# Side-chain changes in a minibinder against a DUF5130 protein

The target was a DUF5130 domain-containing protein from Actinomycetota.

Target sequence: MTVGEVTPLEQPVDGPFTTRQLLRLDEALRIADQVTGLNFSIYLGPLEEPLRESAERLHARTRDPQRSVLVAISPNQRKLEIVTGADARKRISNRDAKLAGLSMAAAFAGGDLAGGLMIGIDQLATHAGRS

Starting binder: SPREVAREIFREVRREHPEYAERIRRARSKEEVKAVLRELARREPSYRFEFPPIIIKIGGTKYLFIIAERNGRVKILVVPEERAIEVFARLVSQ

Here is the predicted structure of the unmutated complex.
Amino acid sequence: MTVGEVTPLEQPVDGPFTTRQLLRLDEALRIADQVTGLNFSIYLGPLEEPLRESAERLHARTRDPQRSVLVAISPNQRKLEIVTGADARKRISNRDAKLAGLSMAAAFAGGDLAGGLMIGIDQLATHAGRS
Amino acid sequence: SPREVAREIFREVRREHPEYAERIRRARSKEEVKAVLRELARREPSYRFEFPPIIIKIGGTKYLFIIAERNGRVKILVVPEERAIEVFARLVSQ
């Protein structure tokens, strides 16, 4: 059985986001990138423990990791990690990332995954400021 | 009737811009596909292609999302990361 063929494109893809939510998340990420000059990205799925090290490995694979901000979320483990590259960290302190993370975690606990992500990305971008 | 907006959009690329379709068929990376589609959209602004920086892993497989749009028709494609090049080549070959 082959994934990605015509048949899978004709059936609904069950995931954590609706089409409208995905479009809104894409827009939020693009705006954050444009305003800040950084590269924001999201990973959703299981993370091997230790979670921080796994998220750092994912972050290292992003394009231009020094300017990259990764939000890695493991819903089943109810954990999140925010990894900033060296240049991004000059604009988003570890404290700022922690505060954004707490805000997202509160929304996730309330069942609002997409809303939490959009708020968190906006908060991280606000802390980074304009490029 | 089935929803075939993604195939329709890429069929239009093949028909109207065969040189771009050939470059997609020969691409060796998703970055090459993205560059070709971005170039096409600059030449033909009725096209828009987005690659959200979102990865979802389900059942051991990583999935990418592509938003393809032309003249108000919008389709989100969900493709396995490891087969993305094959999927694009197939879309422009039909």
């Amino acid at each position: 059985m082959t994934v990605g063929e015509v048949t899978p494109l004709e059936q609904p893809v069950d995931g954590p986001f609706t089409t409208r939510q995905l479009l809104r998340l894409d827009e939020a990420l693009r705006i954050a990138d444009q305003v800040t000059g950084l590269n924001f990205s999201i990973y959703l799925g299981p993370l091997e423990e230790p979670l921080r090290e796994s998220a750092e490995r994912l972050h290292a694979r992003t394009r231009d990791p020094q300017r990259s901000v990764l939000v890695a979320i493991s819903p089943n483990q109810r954990k999140l990690e925010i990894v900033t590259g060296a240049d991004a960290r000059k604009r988003i302190s570890n404290r700022d990332a922690k505060l954004a993370g707490l805000s997202m975690a509160a929304a996730f606990a309330g069942g609002d995954l997409a809303g939490g992500l959009m708020i968190g990305i906006d908060q991280l971008a606000t802390h980074a400021g304009r490029s | 009737s089935p929803r075939e907006v993604a195939r329709e959009i890429f069929r239009e690329v093949r028909r109207e811009h065969p040189e771009y379709a050939e470059r997609i068929r020969r691409a060796r990376s998703k970055e090459e596909v993205k560059a070709v589609l971005r170039e096409l959209a600059r030449r033909e602004p009725s096209y828009r292609f987005e690659f959200p920086p979102i990865i979802i892993k389900i059942g051991g497989t990583k999935y990418l999302f592509i938003i393809a749009e032309r003249n108000g028709r919008v389709k989100i494609l969900v493709v396995p990361e490891e087969r993305a090049i094959e999927v694009f080549a197939r879309l422009v070959s039909q």

All structures, and all gains, losses and ties in binding, were computed rather than measured.

## Round 1: Ile56 to Val and Pro80 to Asp

With Ile56 changed to Val and Pro80 to Asp, the binder was expected to hold the target more weakly than the starting design, which remained the template. Ile56, on the binder's second strand, had rested against target Pro16, Phe17 and Leu44, while Pro80 had no stable contact. The variant could not be placed reliably. Valine may have underfilled that hydrophobic patch, but the aspartate could also have been responsible.

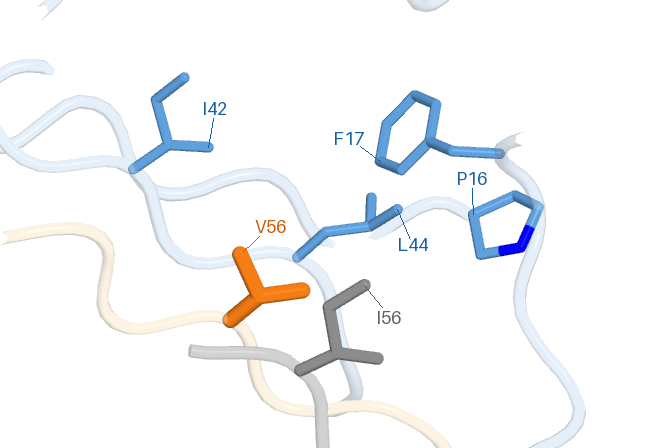
Ile56 to Val, with the old side chain gray, the new one orange, and target Pro16, Phe17, Ile42 and Leu44 blue. Dashes in these pictures mark polar contacts in a single prediction; the text goes by what most predictions agree on, which may be fewer bonds.

## Round 2: Glu50 to His and Val78 to Leu

Glu50 to His with Val78 to Leu seemed to enhance predicted affinity greatly, and the pair entered the template. On the first strand, Glu50 had formed a salt bridge with target Arg30 but sat close to the like charge of target Asp26, which histidine only grazed. On the fourth strand, Val78 had leaned on target Val13, whereas leucine brushed target Asp14. Relief of charge repulsion was a plausible cause, although the pose shifted and neither change was tested alone.

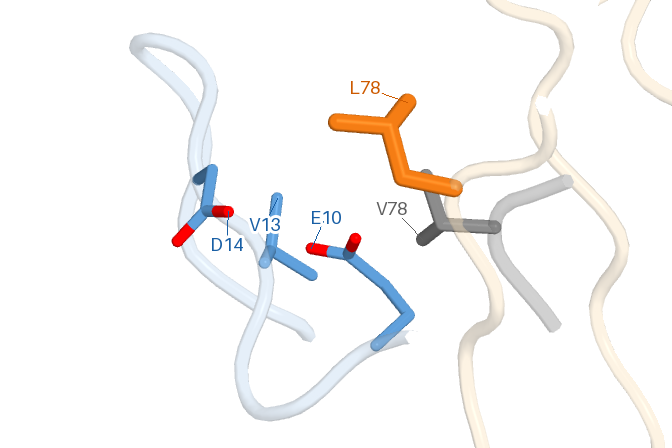
Val78 to Leu, with target Glu10, Val13 and Asp14.

## Round 3: Ala6 to Trp and Ile56 to Trp

For Ala6 to Trp with Ile56 to Trp, the computed binding outlook was strongly negative. Position 6, in the first helix, made no lasting contact either way. Trp56 kept isoleucine's contacts with target Pro16 and Leu44 and also reached target Gly15 and Leu22, but the binder moved, suggesting that the large ring did not fit the existing arrangement.

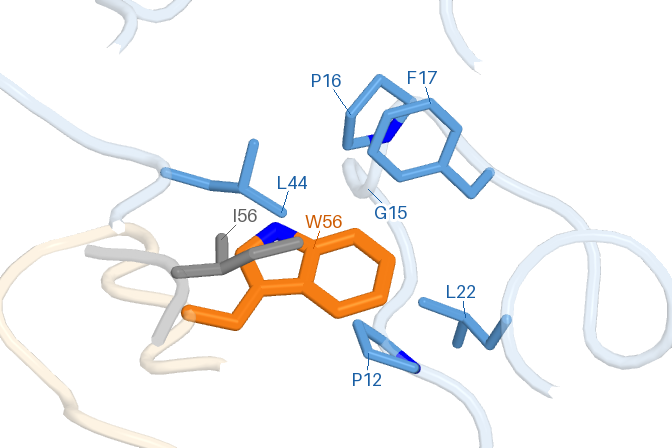
Ile56 to Trp, with target Gly15, Pro16, Leu22 and Leu44.

## Round 4: Lys75 to Gly

Lys75 to Gly rendered the binder more potent in the predictions and was carried forward. Neither residue at this fourth-strand position engaged the target steadily, so the benefit was presumably indirect. Elsewhere, binder Phe65 gained contact with target Pro16, and binder Val74 with target Leu23.

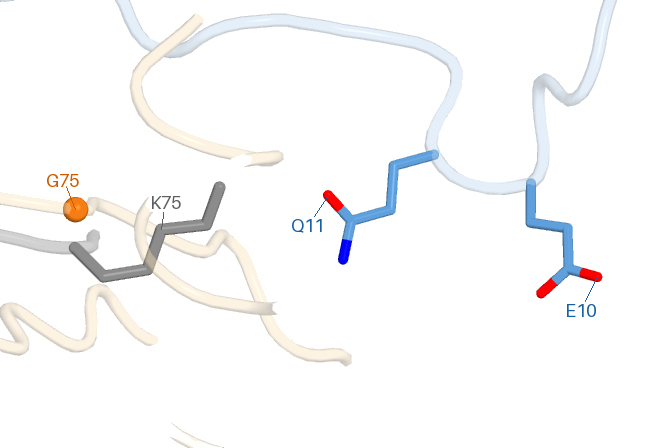
Lys75 to Gly, with target Glu10 and Gln11.

## Round 5: Ile67 to Phe

The computed verdict on Ile67 to Phe was strongly detrimental. Both side chains lay against target Leu22 and Leu23 from the third strand, and the ring also reached target Asp26. Although other contacts formed, several were lost, including that of binder Ile54 with target Leu25. The ring was perhaps too bulky to sit well against the target helix.

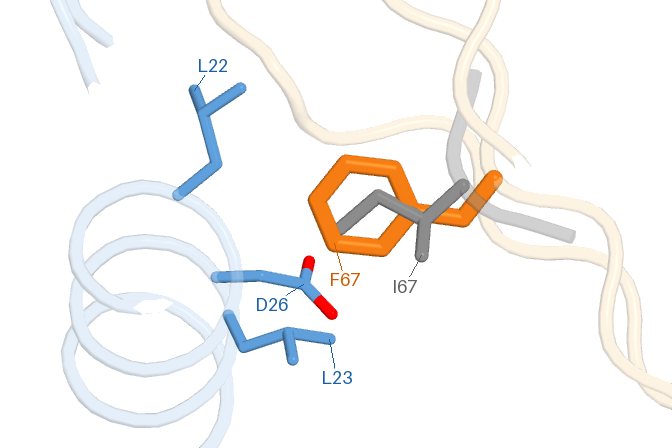
Ile67 to Phe, with target Leu22, Leu23 and Asp26.

## Round 6: Arg3 to Ser and Ile54 to Tyr

The variant combining Arg3 to Ser and Ile54 to Tyr was expected to bind far more weakly than the template. Arg3 had only skimmed the target, but Ile54, on the second strand, had nestled among target Leu25, Leu29 and Ile42. No dependable pose emerged, probably because that hydrophobic site could not take a larger ring with a polar tip.

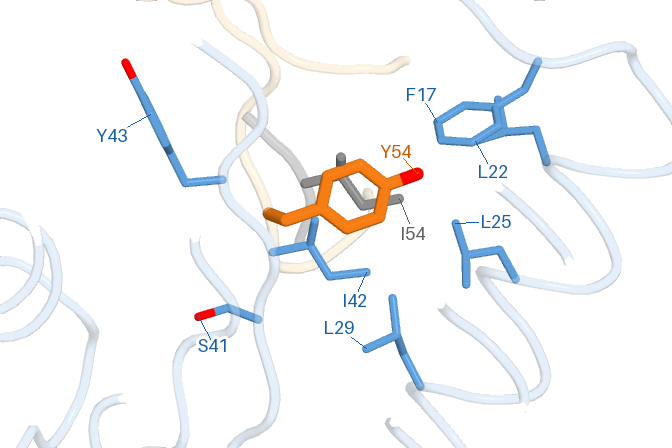
Ile54 to Tyr, laid onto the template's pose, with target Leu25, Leu29 and Ile42.

## Round 7: Arg3 to Phe and Arg90 to Met

Arg3 to Phe with Arg90 to Met seemed to leave modelled affinity intact, and the template stood. Both helical arginines had made only glancing contacts. Phe3 settled against target Leu9 and Gln11, and Met90 grazed the same leucine, so extra packing near the target's N terminus apparently offered little.

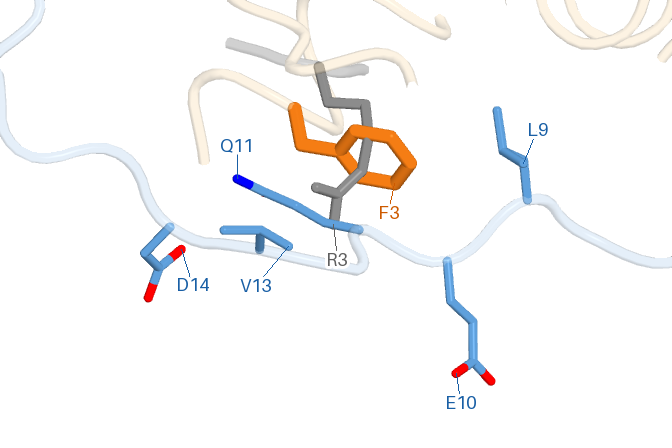
Arg3 to Phe, with target Leu9, Gln11 and Val13.

## Round 8: Pro52 to Lys

The predicted binding outlook for Pro52 to Lys was sharply negative. Pro52, in the loop before the second strand, had rested on target Asp26. Lysine might have paired with that acid, yet the variant had no trustworthy pose. Proline's compact shape or backbone restraint presumably mattered more than a complementary charge.

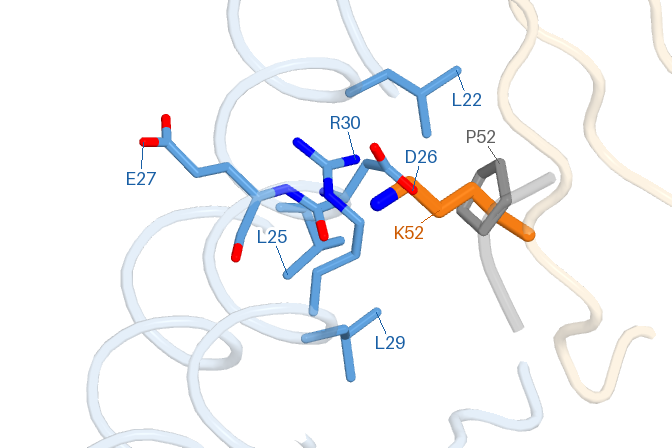
Pro52 to Lys, laid onto the template's pose, with target Asp26, Leu29 and Arg30.

## Round 9: Arg7 to Glu

Arg7 to Glu made the binder neither more nor less potent in the predictions and was not kept. Neither side chain held a steady contact from this first-helix position, which probably explained why reversing the charge mattered so little.

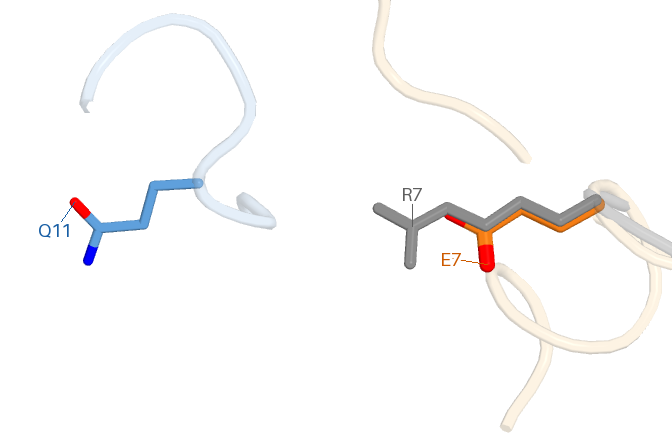
Arg7 to Glu, with target Gln11.

## Round 10: Pro53 to Met and Ile55 to Trp

Pro53 to Met with Ile55 to Trp was computed to be inconsequential, leaving the template unchanged. Position 53 lost its packing with target Leu29, and position 55 with target Tyr43. Both, however, kept their backbone hydrogen bonds to target Ile42, as did position 55 to target Leu44. This strand pairing uses main-chain atoms, which may have explained the tolerance.

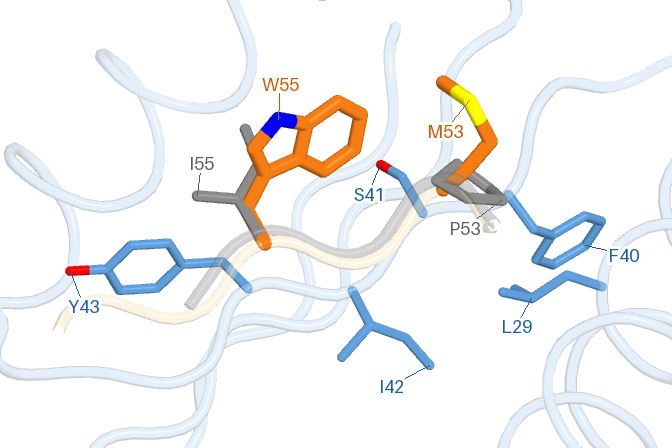
Pro53 to Met and Ile55 to Trp, with target Leu29, Ser41, Ile42 and Tyr43.

## Round 11: Pro2 to Ile and Ile54 to Val

With Pro2 changed to Ile and Ile54 to Val, much weaker binding was expected. Pro2 had scarcely reached target Thr19, whereas Ile54 had fitted against target Leu25, Leu29 and Ile42. The variant could not be positioned with confidence. Shortening Ile54 was the likelier cause, though this pair alone could not establish it.

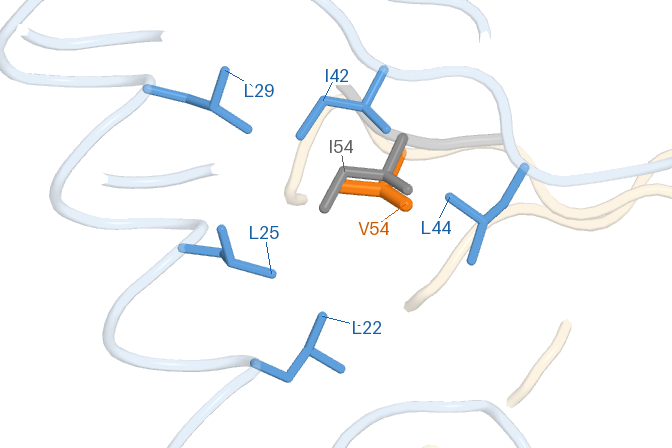
Ile54 to Val, with target Leu25, Leu29 and Ile42.

## Round 12: Ile54 to Val

Ile54 to Val alone seemed to diminish predicted affinity severely. Valine still met target Ile42 but no longer packed against Leu25 or Leu29 on the target helix. Removing a single carbon was thus enough for a large predicted loss, apparently because isoleucine spanned the target's helix and strand.

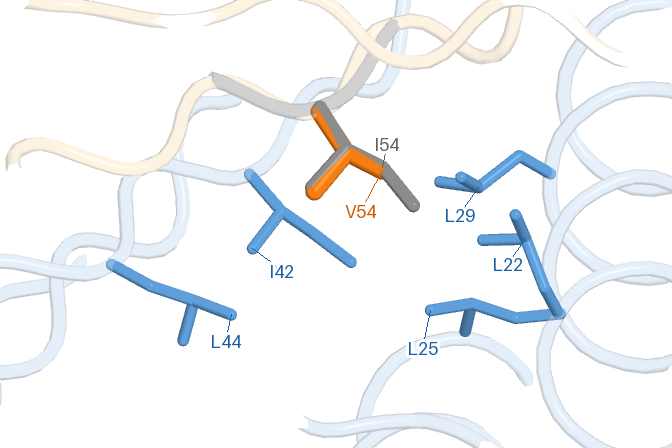
Ile54 to Val, with target Leu22, Leu25, Leu29, Ile42 and Leu44.

## Round 13: Ile76 to Ser

For Ile76 to Ser, the modelled binding outlook was positive, and the variant became the template. Ile76, on the fourth strand, had lain against target Thr19 and Leu22, while serine hydrogen-bonded to that threonine. The polar match may have outweighed the lost packing, though other contacts also rearranged, with binder His50 replacing binder Val74 against target Leu23.

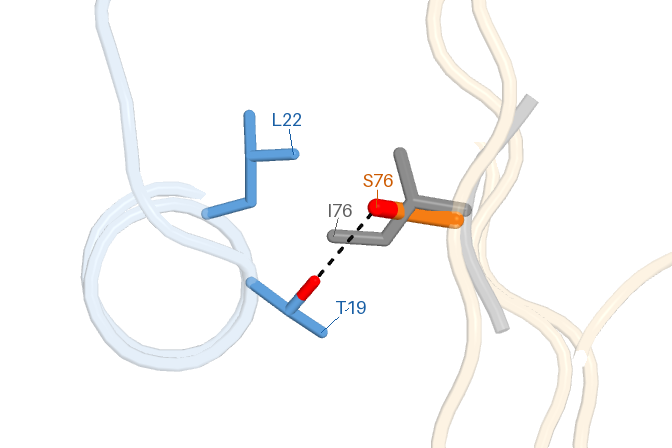
Ile76 to Ser, with target Thr19 and Leu22.

## Round 14: Ile58 to Ser

Ile58 to Ser left the binder far less potent in the predictions. Ile58, on the second strand, had pressed against target Val13, which serine hardly reached. Unlike threonine, a valine side chain offers no hydrogen-bond partner, so the lost hydrophobic contact probably went uncompensated.

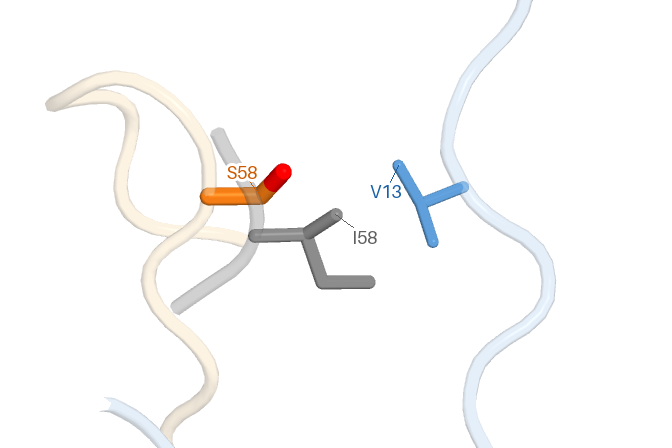
Ile58 to Ser, with target Val13.

## Round 15: Pro53 to Arg and Phe65 to Pro

The computed verdict on Pro53 to Arg with Phe65 to Pro was beneficial, and both joined the template. Arg53 gave up target Leu29 but kept the strand pairing, adding a salt bridge to target Asp33 and a hydrogen bond to the backbone of target Phe40. On the third strand, Pro65 retained target Leu22 and released target Phe17, which binder Ile56 now contacted. Either change could have supplied the gain.

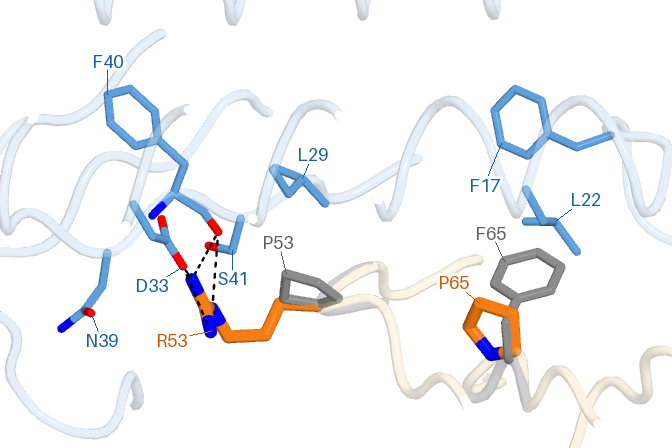
Pro53 to Arg and Phe65 to Pro, with target Phe17, Leu22, Asp33 and Phe40.

## Round 16: Arg53 to Asn and Ile58 to Tyr

The variant with Arg53 to Asn and Ile58 to Tyr was expected to bind about as tightly as the template, which stayed. Asn53 exchanged the salt bridge for a hydrogen bond to target Asn39. Ile58 had by now only grazed target Asp14 and Gly15, whereas tyrosine lay against target Val13. Both may have been tolerated, or their effects may have cancelled.

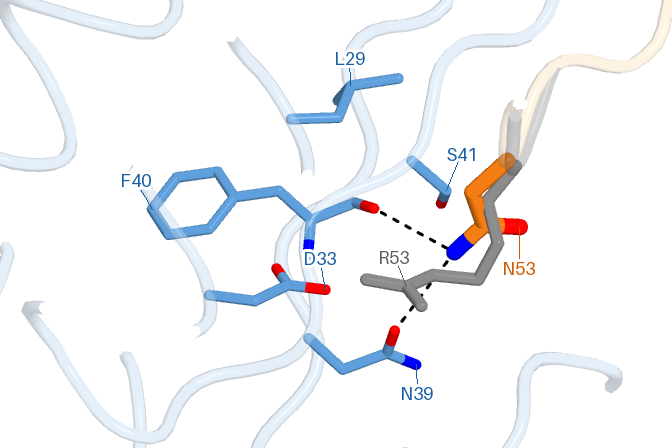
Arg53 to Asn, with target Asp33, Asn39, Phe40 and Ser41.

## Round 17: Glu69 to Arg

Glu69 to Arg seemed to leave computed affinity intact and was not adopted. Either side chain merely brushed target Leu23 from the third strand, suggesting a peripheral position where charge mattered little.

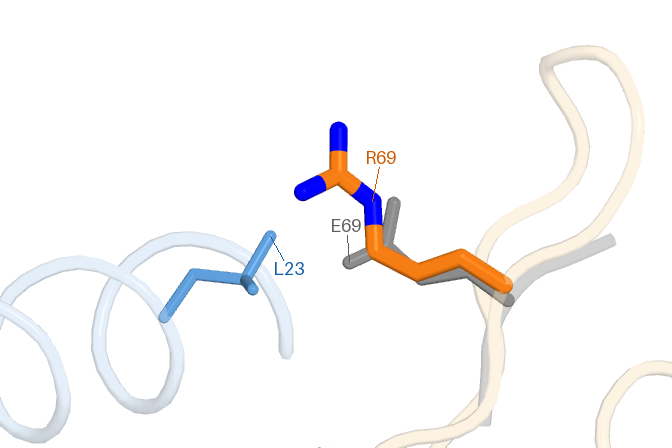
Glu69 to Arg, with target Leu23.

## Round 18: Arg53 to Tyr

The predicted binding outlook for Arg53 to Tyr was neutral, so arginine stayed. Tyrosine lost the links to target Asp33 and Phe40 but preserved the packing against target Ser41 and the backbone bond to target Ile42. The salt bridge therefore looked dispensable, a reason not to credit it with the gain in round 15.

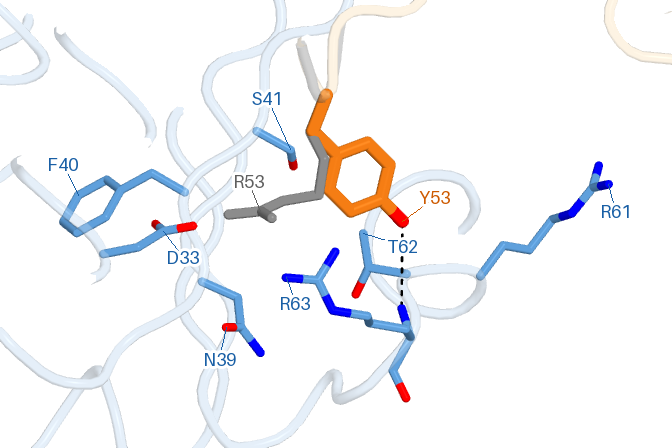
Arg53 to Tyr, with target Asp33, Asn39, Phe40 and Ser41.

## Round 19: His50 to Ser and Arg83 to Phe

His50 to Ser with Arg83 to Phe rendered the binder neither more nor less potent as modelled, and neither was kept. His50 had rested on target Leu23, while serine just reached target Asp26. In a binder loop, Phe83 replaced a faint contact with target Glu10 by packing against target Pro8 and Leu9. Unless the changes offset each other, histidine itself was not essential.

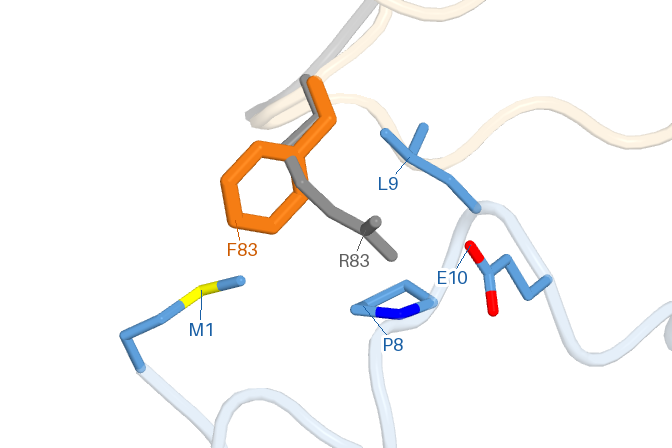
Arg83 to Phe, with target Pro8, Leu9 and Glu10.

## What the predictions favored

The best design was the template from round 15, predicted to bind far better than the start. It carried Glu50 to His, Pro53 to Arg, Phe65 to Pro, Lys75 to Gly, Ile76 to Ser and Val78 to Leu, and its interface was modelled with confidence.

Final binder: SPREVAREIFREVRREHPEYAERIRRARSKEEVKAVLRELARREPSYRFHFPRIIIKIGGTKYLPIIAERNGRVGSLLVPEERAIEVFARLVSQ

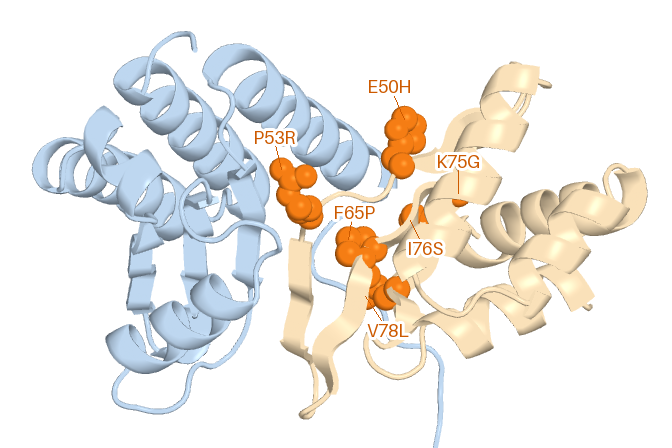
The final complex, with the target pale blue, the binder pale orange, and side chains that differ from the start as orange spheres.

The predictions favored a binder that paired its backbone, at positions 53, 55 and 57, with target Ile42 and Leu44, and flanked that pairing with closely fitting aliphatic side chains. Isoleucine was preferred at 54 against target Leu25, Leu29 and Ile42, and at 67 against target Leu22 and Leu23. Paired changes suggested the same at 56, against target Pro16, Phe17 and Leu44.

Around this core, the predictions favored proline at 52, a sizeable hydrophobic or aromatic residue at 58, glycine at 75, serine at 76 facing target Thr19, and probably an uncharged residue at 50. Position 53 accepted varied side chains, while peripheral charge reversals and extra packing near the target's N terminus brought no evident gain. The changes to avoid were lysine at 52, serine at 58, an aromatic ring at 67, a shorter side chain at 54 and, less certainly, a shorter one at 56 or a large ring at either 54 or 56.